# Side-chain swaps in a minibinder against a DUF4259 protein

The target is a DUF4259 domain-containing protein from Actinomycetes, and the sequence used may be a single domain of it. Its binding site is an acidic patch of helices and loops, faced here by an 87-residue helical minibinder. All structures and effects on binding are computed rather than measured, so they may be mistaken.

Target sequence: MGAWDFGPFDNDSAADWCGDLQDAEPARRVELIRDTLTAVLHEGEYLDSHEGSAAVAAAAVIASQLPSGSPLTSAYAPDFLTGGGTLDIPADLPALALRALDRVAGDDSEWRDLWEDGLPKALTALQPVREALRSAAG

Starting binder: SNKILREAMELIAEAREAVKRGEKRGGSQKLKQINKRLKKTNDPEIIRIILKEAEEVMDLAKDEYEKKHLRVMVKRILELLEEKENQ

Computed backbone of the complex, before any changes:
Amino acid sequence: MGAWDFGPFDNDSAADWCGDLQDAEPARRVELIRDTLTAVLHEGEYLDSHEGSAAVAAAAVIASQLPSGSPLTSAYAPDFLTGGGTLDIPADLPALALRALDRVAGDDSEWRDLWEDGLPKALTALQPVREALRSAAG
Amino acid sequence: SNKILREAMELIAEAREAVKRGEKRGGSQKLKQINKRLKKTNDPEIIRIILKEAEEVMDLAKDEYEKKHLRVMVKRILELLEEKENQ
Repeated sequence: MGAWDFGPFDNDSAADWCGDLQDAEPARRVELIRDTLTAVLHEGEYLDSHEGSAAVAAAAVIASQLPSGSPLTSAYAPDFLTGGGTLDIPADLPALALRALDRVAGDDSEWRDLWEDGLPKALTALQPVREALRSAAG
Repeated sequence: SNKILREAMELIAEAREAVKRGEKRGGSQKLKQINKRLKKTNDPEIIRIILKEAEEVMDLAKDEYEKKHLRVMVKRILELLEEKENQ
């Protein structure tokens, strides 16, 4: 994971994933986001922190594109989004992202375990993302 | 039981070599495989043996990123030992 702060983009795995999203063909970016979220939901055993961190970043990206969310300001977020670009978020993605966040923050998750004493701060950093997603999921 | 101990010891040896080489996450990925194997035994003595070996691998690591990942995996082995001792 390689974290330097508690935010959804404040680690090496999240930054790498944002680079992948930036480099993807624009028409395939929503597909990449969906694939990232479904990958963590399909892990029935111990979830790797690289996949977990990518799903957290994907959830934050979705949230930033919702009326209930806030724009991305991190230097490590995808450049096309911080530069004023947008994504057209399918109606089912907010609920999918909430399920993915629950999986990543839950048991058998390297993302959860690696925070150690810092877990409360990491969970607090996700609350605005969760709130935005909940508003959109109904 | 002897198969689980043998396989876990082979993975320990691989983890030790990966840490010595400075491979990013090489040691901790092997400890993940060890955790999976150890869930299949009810013999806490096997888990105790592997826990000591895993702690030595963790102590060998000089890179703080790798040491943190190893510490998390060692903690999971300890939790598994505590679970099996309470059954």

The site includes the target's Met1, Gly2, Tyr46 and Leu114, along with the acidic Glu45, Asp48, Glu110, Asp113 and Glu116. The binder meets it with helices 2 and 4 and a loop. Every swap is in the binder, and each design is built from and compared with the best one so far, called the parent.

## M58K

M58K ranks better than the starting binder and becomes the parent. Neither methionine nor lysine at this helix 3 position keeps steady contact with the target, although the binder's Val72 now also rests against the target's Glu116. Extra positive charge may suit an acidic partner, but the contacts offer no direct explanation.

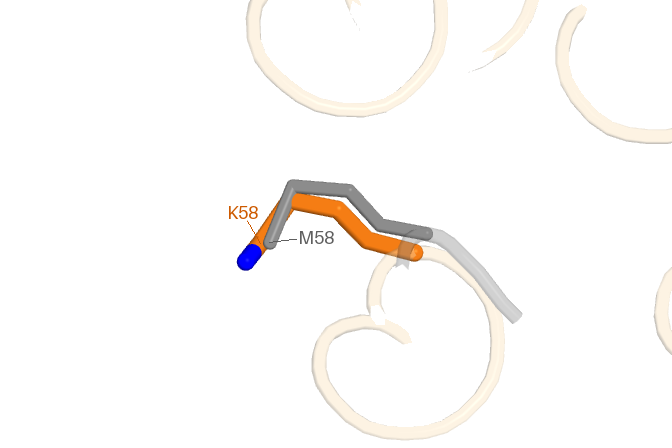
M58K, with no target residue near enough to draw; in the close-ups, old side chains are gray, new ones orange and target residues blue. Each close-up shows one of several predicted models, with close polar atoms joined by dashes; a bond that most other predictions lack is treated as absent in the text.

## K36R/K52E/R71K

Predicted affinity falls sharply with K36R/K52E/R71K, and no reliable binding arrangement emerges. In the parent, Lys36 only grazes the target's Glu45, Lys52 has no lasting contact, and Arg71 forms a salt bridge with the target's Glu116. Lysine's shorter reach at 71 or the charge reversal at 52 could matter, but the swaps cannot be separated.

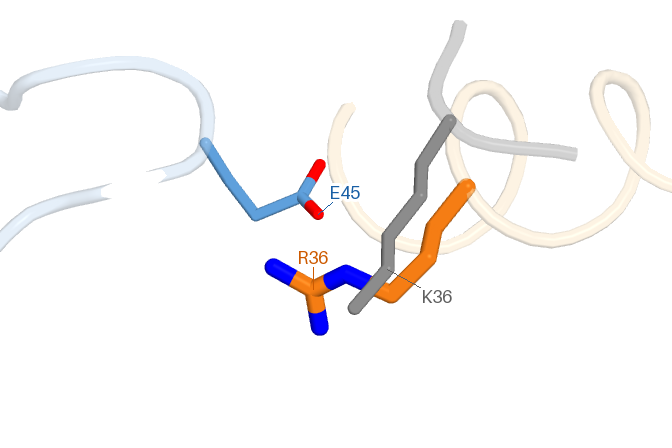
K36R beside the target's Glu45.

## K32A/K36R/Y65L

K32A/K36R/Y65L is predicted to destabilize the complex severely, leaving its geometry uncertain. The parent's Lys32, in helix 2, lies against the target's Tyr46 and pairs with Asp48 and Glu110. Alanine has neither the length nor the charge for this. Leucine also cannot supply the hydrogen bond from the binder's Tyr65 to the target's Met1 backbone.

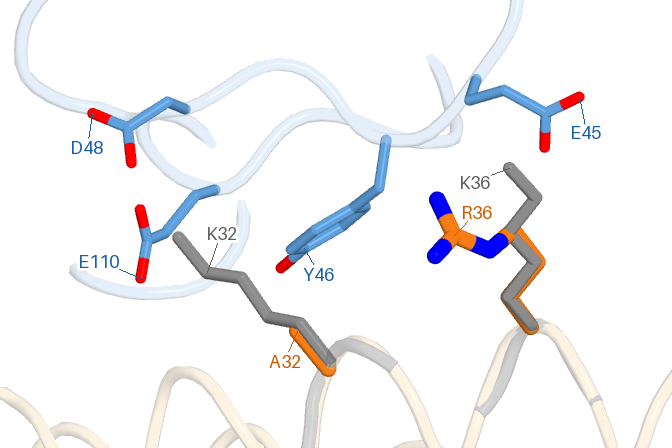
K32A and K36R laid onto the parent's pose, with the target's Glu45, Tyr46, Asp48 and Glu110.

## R25L/Y65K/R71H

R25L/Y65K/R71H ranks far worse, and the binder cannot be placed with confidence. The parent's loop residue Arg25 forms salt bridges with the target's Asp48 and Glu110, which leucine cannot do. Tyr65 is replaced as well, and a short, mostly neutral histidine is probably a poor substitute for Arg71 opposite the target's Glu116.

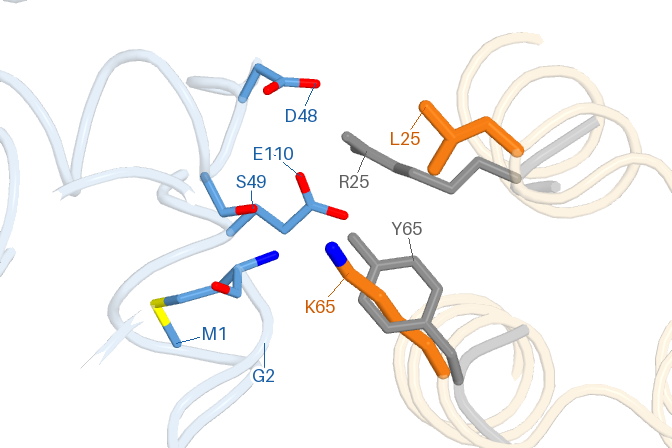
R25L and Y65K laid onto the parent's pose, with the target's Met1, Gly2, Asp48 and Glu110.

## R71Y/V72F/R76F

With R71Y/V72F/R76F, predicted affinity drops steeply and no dependable pose is found. Aromatic rings on helix 4 replace arginines that paired with the target's Glu116 (from 71) and Asp108 and Asp113 (from 76). Phenylalanine may also be too large where Val72 fitted against the target's Asp113, Leu114 and Glu116.

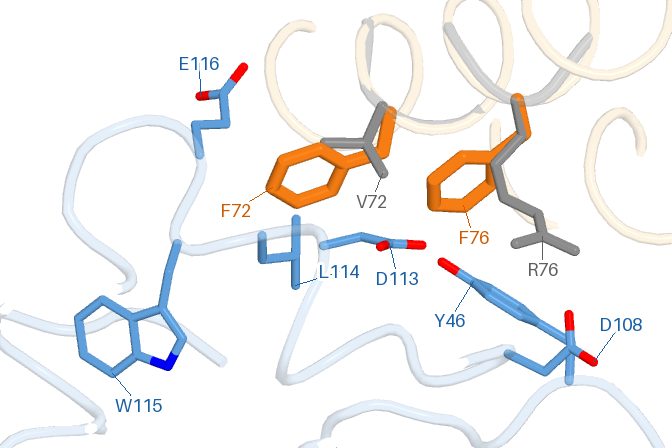
V72F and R76F laid onto the parent's pose, with the target's Tyr46, Asp108, Asp113, Leu114 and Glu116.

## Y65F/K68Y/R71K

Y65F/K68Y/R71K also ranks far worse and yields no convincing complex. Phenylalanine lacks the hydroxyl that Tyr65 offers the target's Met1 backbone. The parent's Lys68 lies along the target's Leu114 and hydrogen bonds to its backbone, a fit that a rigid ring may not reproduce. Any of these swaps, including the one at 71, could contribute.

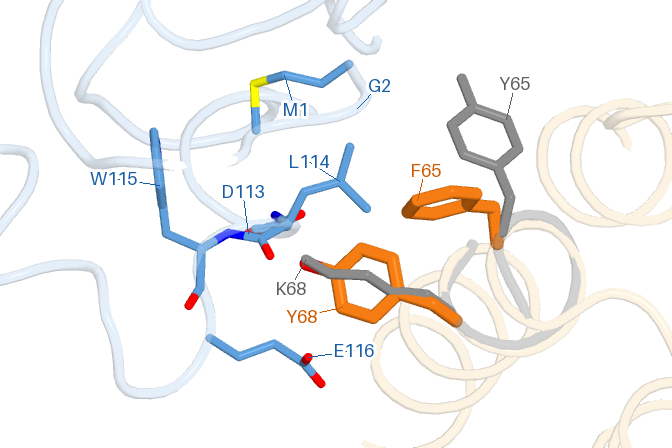
K68Y and Y65F laid onto the parent's pose, with the target's Met1, Gly2, Leu114 and Glu116.

## Y65E

Y65E alone is predicted to destabilize the complex greatly, with no well-defined pose. It removes the tyrosine that bonds to the target's Met1 backbone and brings negative charge toward an acidic surface. This parent appears to depend on that hold on the target's N-terminus.

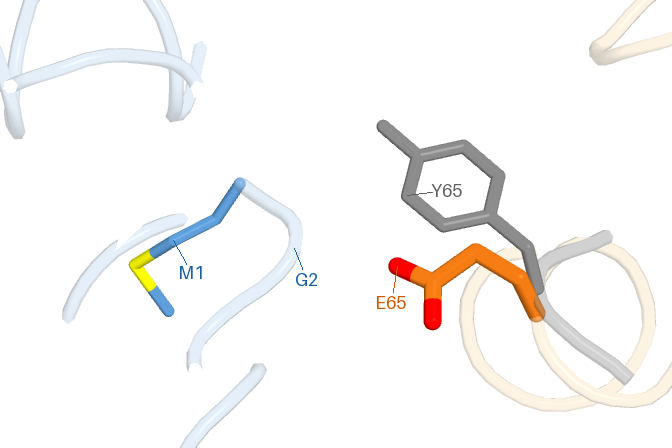
Y65E beside the target's Met1 and Gly2.

## R76N

R76N lowers predicted affinity by a wide margin, and the binder's placement becomes uncertain. Arg76 lies against the target's Tyr46 while pairing with Asp108 and Asp113. Asparagine is short and neutral, so it probably fills neither role.

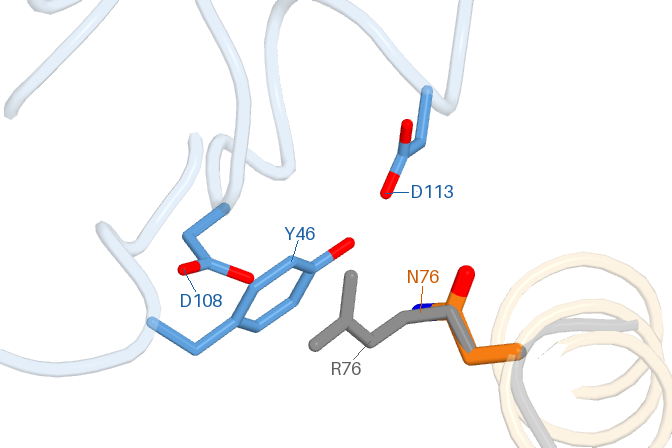
R76N laid onto the parent's pose, with the target's Tyr46, Asp108 and Asp113.

## H69Y/M73Q/E79K

H69Y/M73Q/E79K is predicted to stabilize the complex substantially and becomes the parent. His69 touched only the target's Leu114, whereas Tyr69 also lies against Glu110 and hydrogen bonds to the Met1 backbone. Gln73 exchanges methionine's packing on the target's Tyr46 for a hydrogen bond, and position 79 has no steady contact before or after.

Elsewhere, the binder's Lys75 gains a salt bridge to Glu116, while Val72 leaves Glu116 and Arg76 loses Asp108. The longer, polar-tipped ring at 69 is a plausible contributor, but the gain belongs to the swaps as a set.

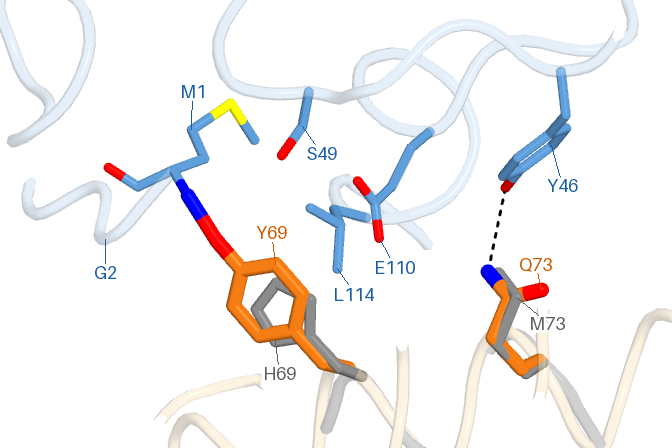
H69Y and M73Q with the target's Met1, Tyr46, Glu110 and Leu114.

## K30L/N35H/Y65E

Predicted affinity rises with K30L/N35H/Y65E, which is carried forward as the parent. Positions 30 and 35 in helix 2 make no persistent target contact in either form. Tyr65 had been resting on the target's Gly2, and Glu65 hydrogen bonds to that residue's backbone. The bond from the binder's Gln73 to Tyr46 disappears.

Y65E was very costly on its own in the earlier parent. It may be tolerated here because Tyr69 has taken over the bond to Met1, although the accompanying swaps could also be responsible.

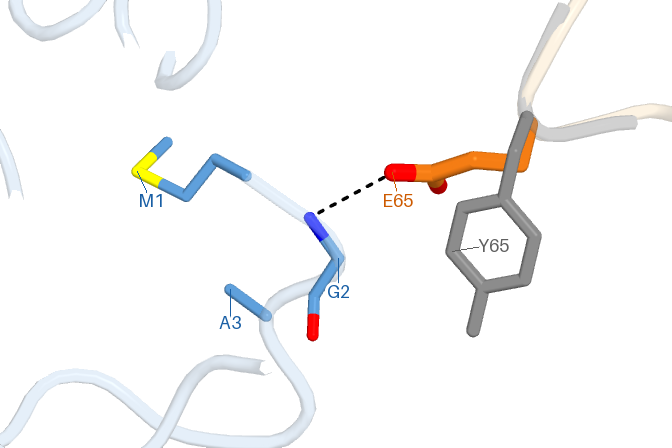
Y65E with the target's Met1, Gly2 and Ala3.

## K32E

K32E ranks far worse than the parent. Glutamate still lies against the target's Tyr46, but the salt bridges to Asp48 and Glu110 are gone, as is the hydrogen bond from the binder's Gln29 to Asp48. Packing alone appears insufficient here, and the new carboxylate probably repels the target's acids.

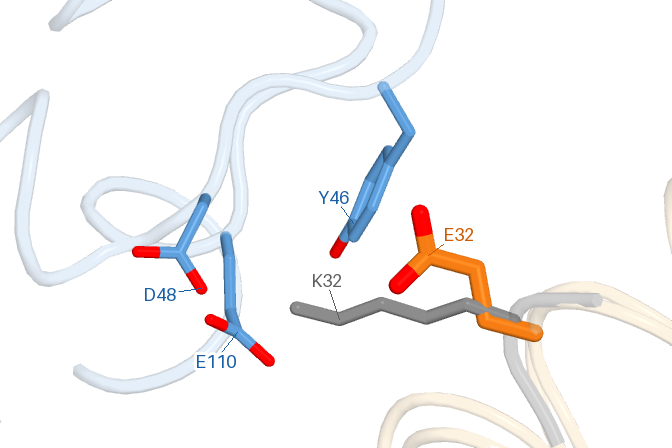
K32E with the target's Tyr46, Asp48 and Glu110.

## G27F/E65W/E66D

Predicted affinity falls with G27F/E65W/E66D. Trp65 spreads over the target's Met1, Gly2, Ala3 and Leu114, and bonds to the backbone of Ala3 instead of Gly2. The binder's Arg25 gains contact with His50, and Lys68 gives up its packing on Leu114 while gaining a salt bridge to Glu116.

Positions 27 and 66 have no steady target contact, so their effect may lie within the binder's fold. The broader interface does not account for the decline.

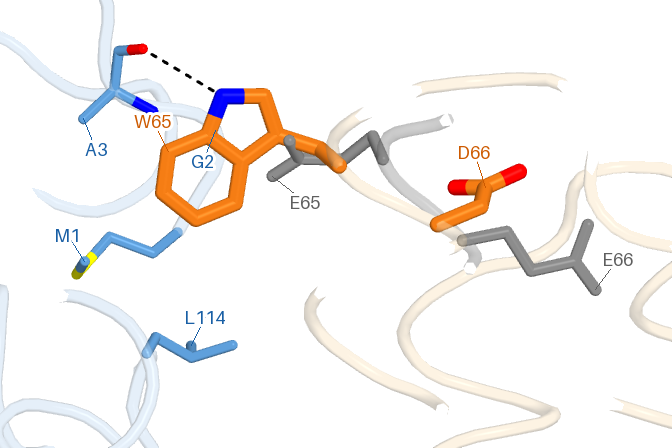
E65W and E66D with the target's Met1, Gly2, Ala3 and Leu114.

## R76Q

R76Q is predicted to destabilize the complex markedly. Glutamine forms a hydrogen bond with the target's Asp113 but loses arginine's packing against Tyr46. Together with R76N, this suggests that a neutral amide cannot replace a long, positive side chain here.

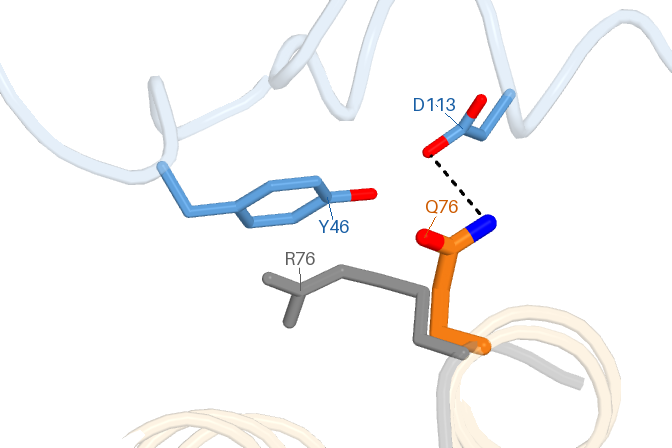
R76Q with the target's Tyr46 and Asp113.

## Q29T/K32R/E65A

Q29T/K32R/E65A ranks far worse. Thr29 loses the hydrogen bond to the target's Asp48, and Ala65 loses the one to Gly2. Arg32 stays against Tyr46 and bonds to its backbone, but no longer pairs with Asp48 or Glu110. Keeping the charge thus does not preserve those salt bridges, though the cost cannot be assigned to one swap.

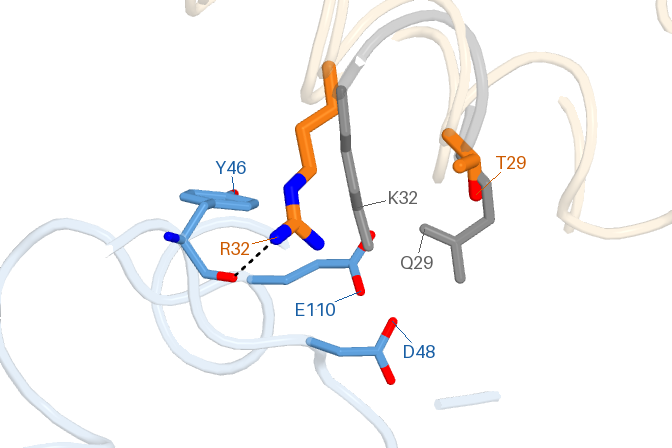
K32R and Q29T with the target's Tyr46, Asp48 and Glu110.

## Y69L

With Y69L, predicted affinity falls. Leucine keeps the contact with the target's Leu114 but loses the packing on Glu110 and the hydrogen bond to Met1. This isolated swap suggests that tyrosine's reach and hydroxyl add something beyond hydrophobic contact.

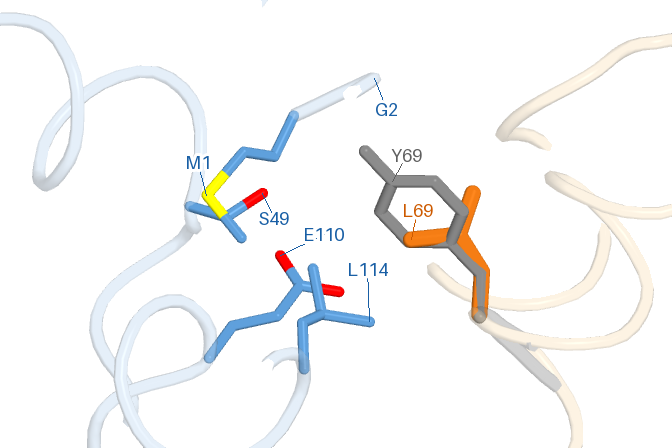
Y69L with the target's Met1, Glu110 and Leu114.

## K36S/Y69F/R76L

K36S/Y69F/R76L is predicted to destabilize the complex heavily, and no trustworthy pose remains. Serine cannot keep Lys36's salt bridge to the target's Glu45, and phenylalanine lacks the hydroxyl that bonds to Met1. Leucine also removes the arginine beside the target's Tyr46. Their individual costs are unresolved.

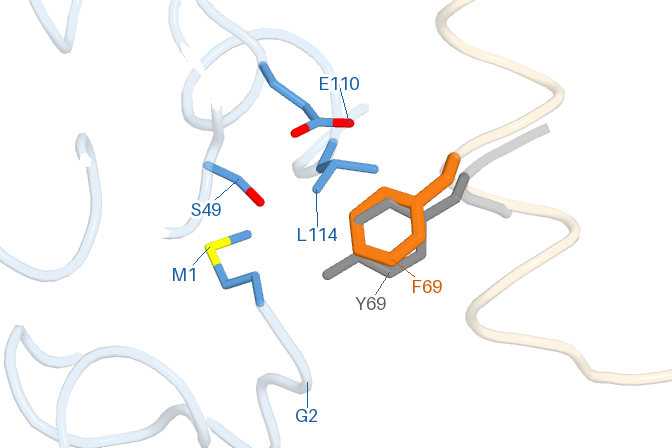
Y69F with the target's Met1, Glu110 and Leu114.

## The resulting binder

The best design is K30L/N35H/M58K/Y65E/H69Y/M73Q/E79K. It ranks far better than the start, and its interface is predicted with confidence.

Final binder: SNKILREAMELIAEAREAVKRGEKRGGSQLLKQIHKRLKKTNDPEIIRIILKEAEEVKDLAKDEEEKKYLRVQVKRILKLLEEKENQ

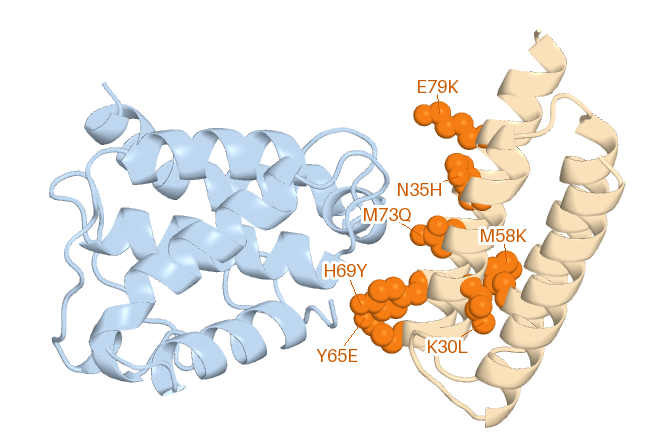
The final complex, with the target in pale blue, the binder in pale orange and side chains that differ from the start as orange spheres.

## What this target wants

The predictions favor positive side chains placed against the target's acids. The binder's Arg25 and Lys32 pair with Asp48 and Glu110, Lys36 with Glu45, and Arg71 and Lys75 with Glu116. Single swaps give the clearest support for Lys32 and Arg76, both of which lie against the target's Tyr46, and for Tyr69, which spans Leu114, Glu110 and the Met1 backbone.

The binder's Lys68 and compact Val72 cover the target's Leu114, and Gln29 bonds to Asp48, though none is tested alone. Position 65 depends on context: tyrosine is favored over glutamate in the earlier parent, while glutamate is accommodated in a design carrying Tyr69.

The predictions argue against an acid at 32, neutral amides at 76 and leucine at 69. They also disfavor combinations that trade interface charges for hydrophobic bulk.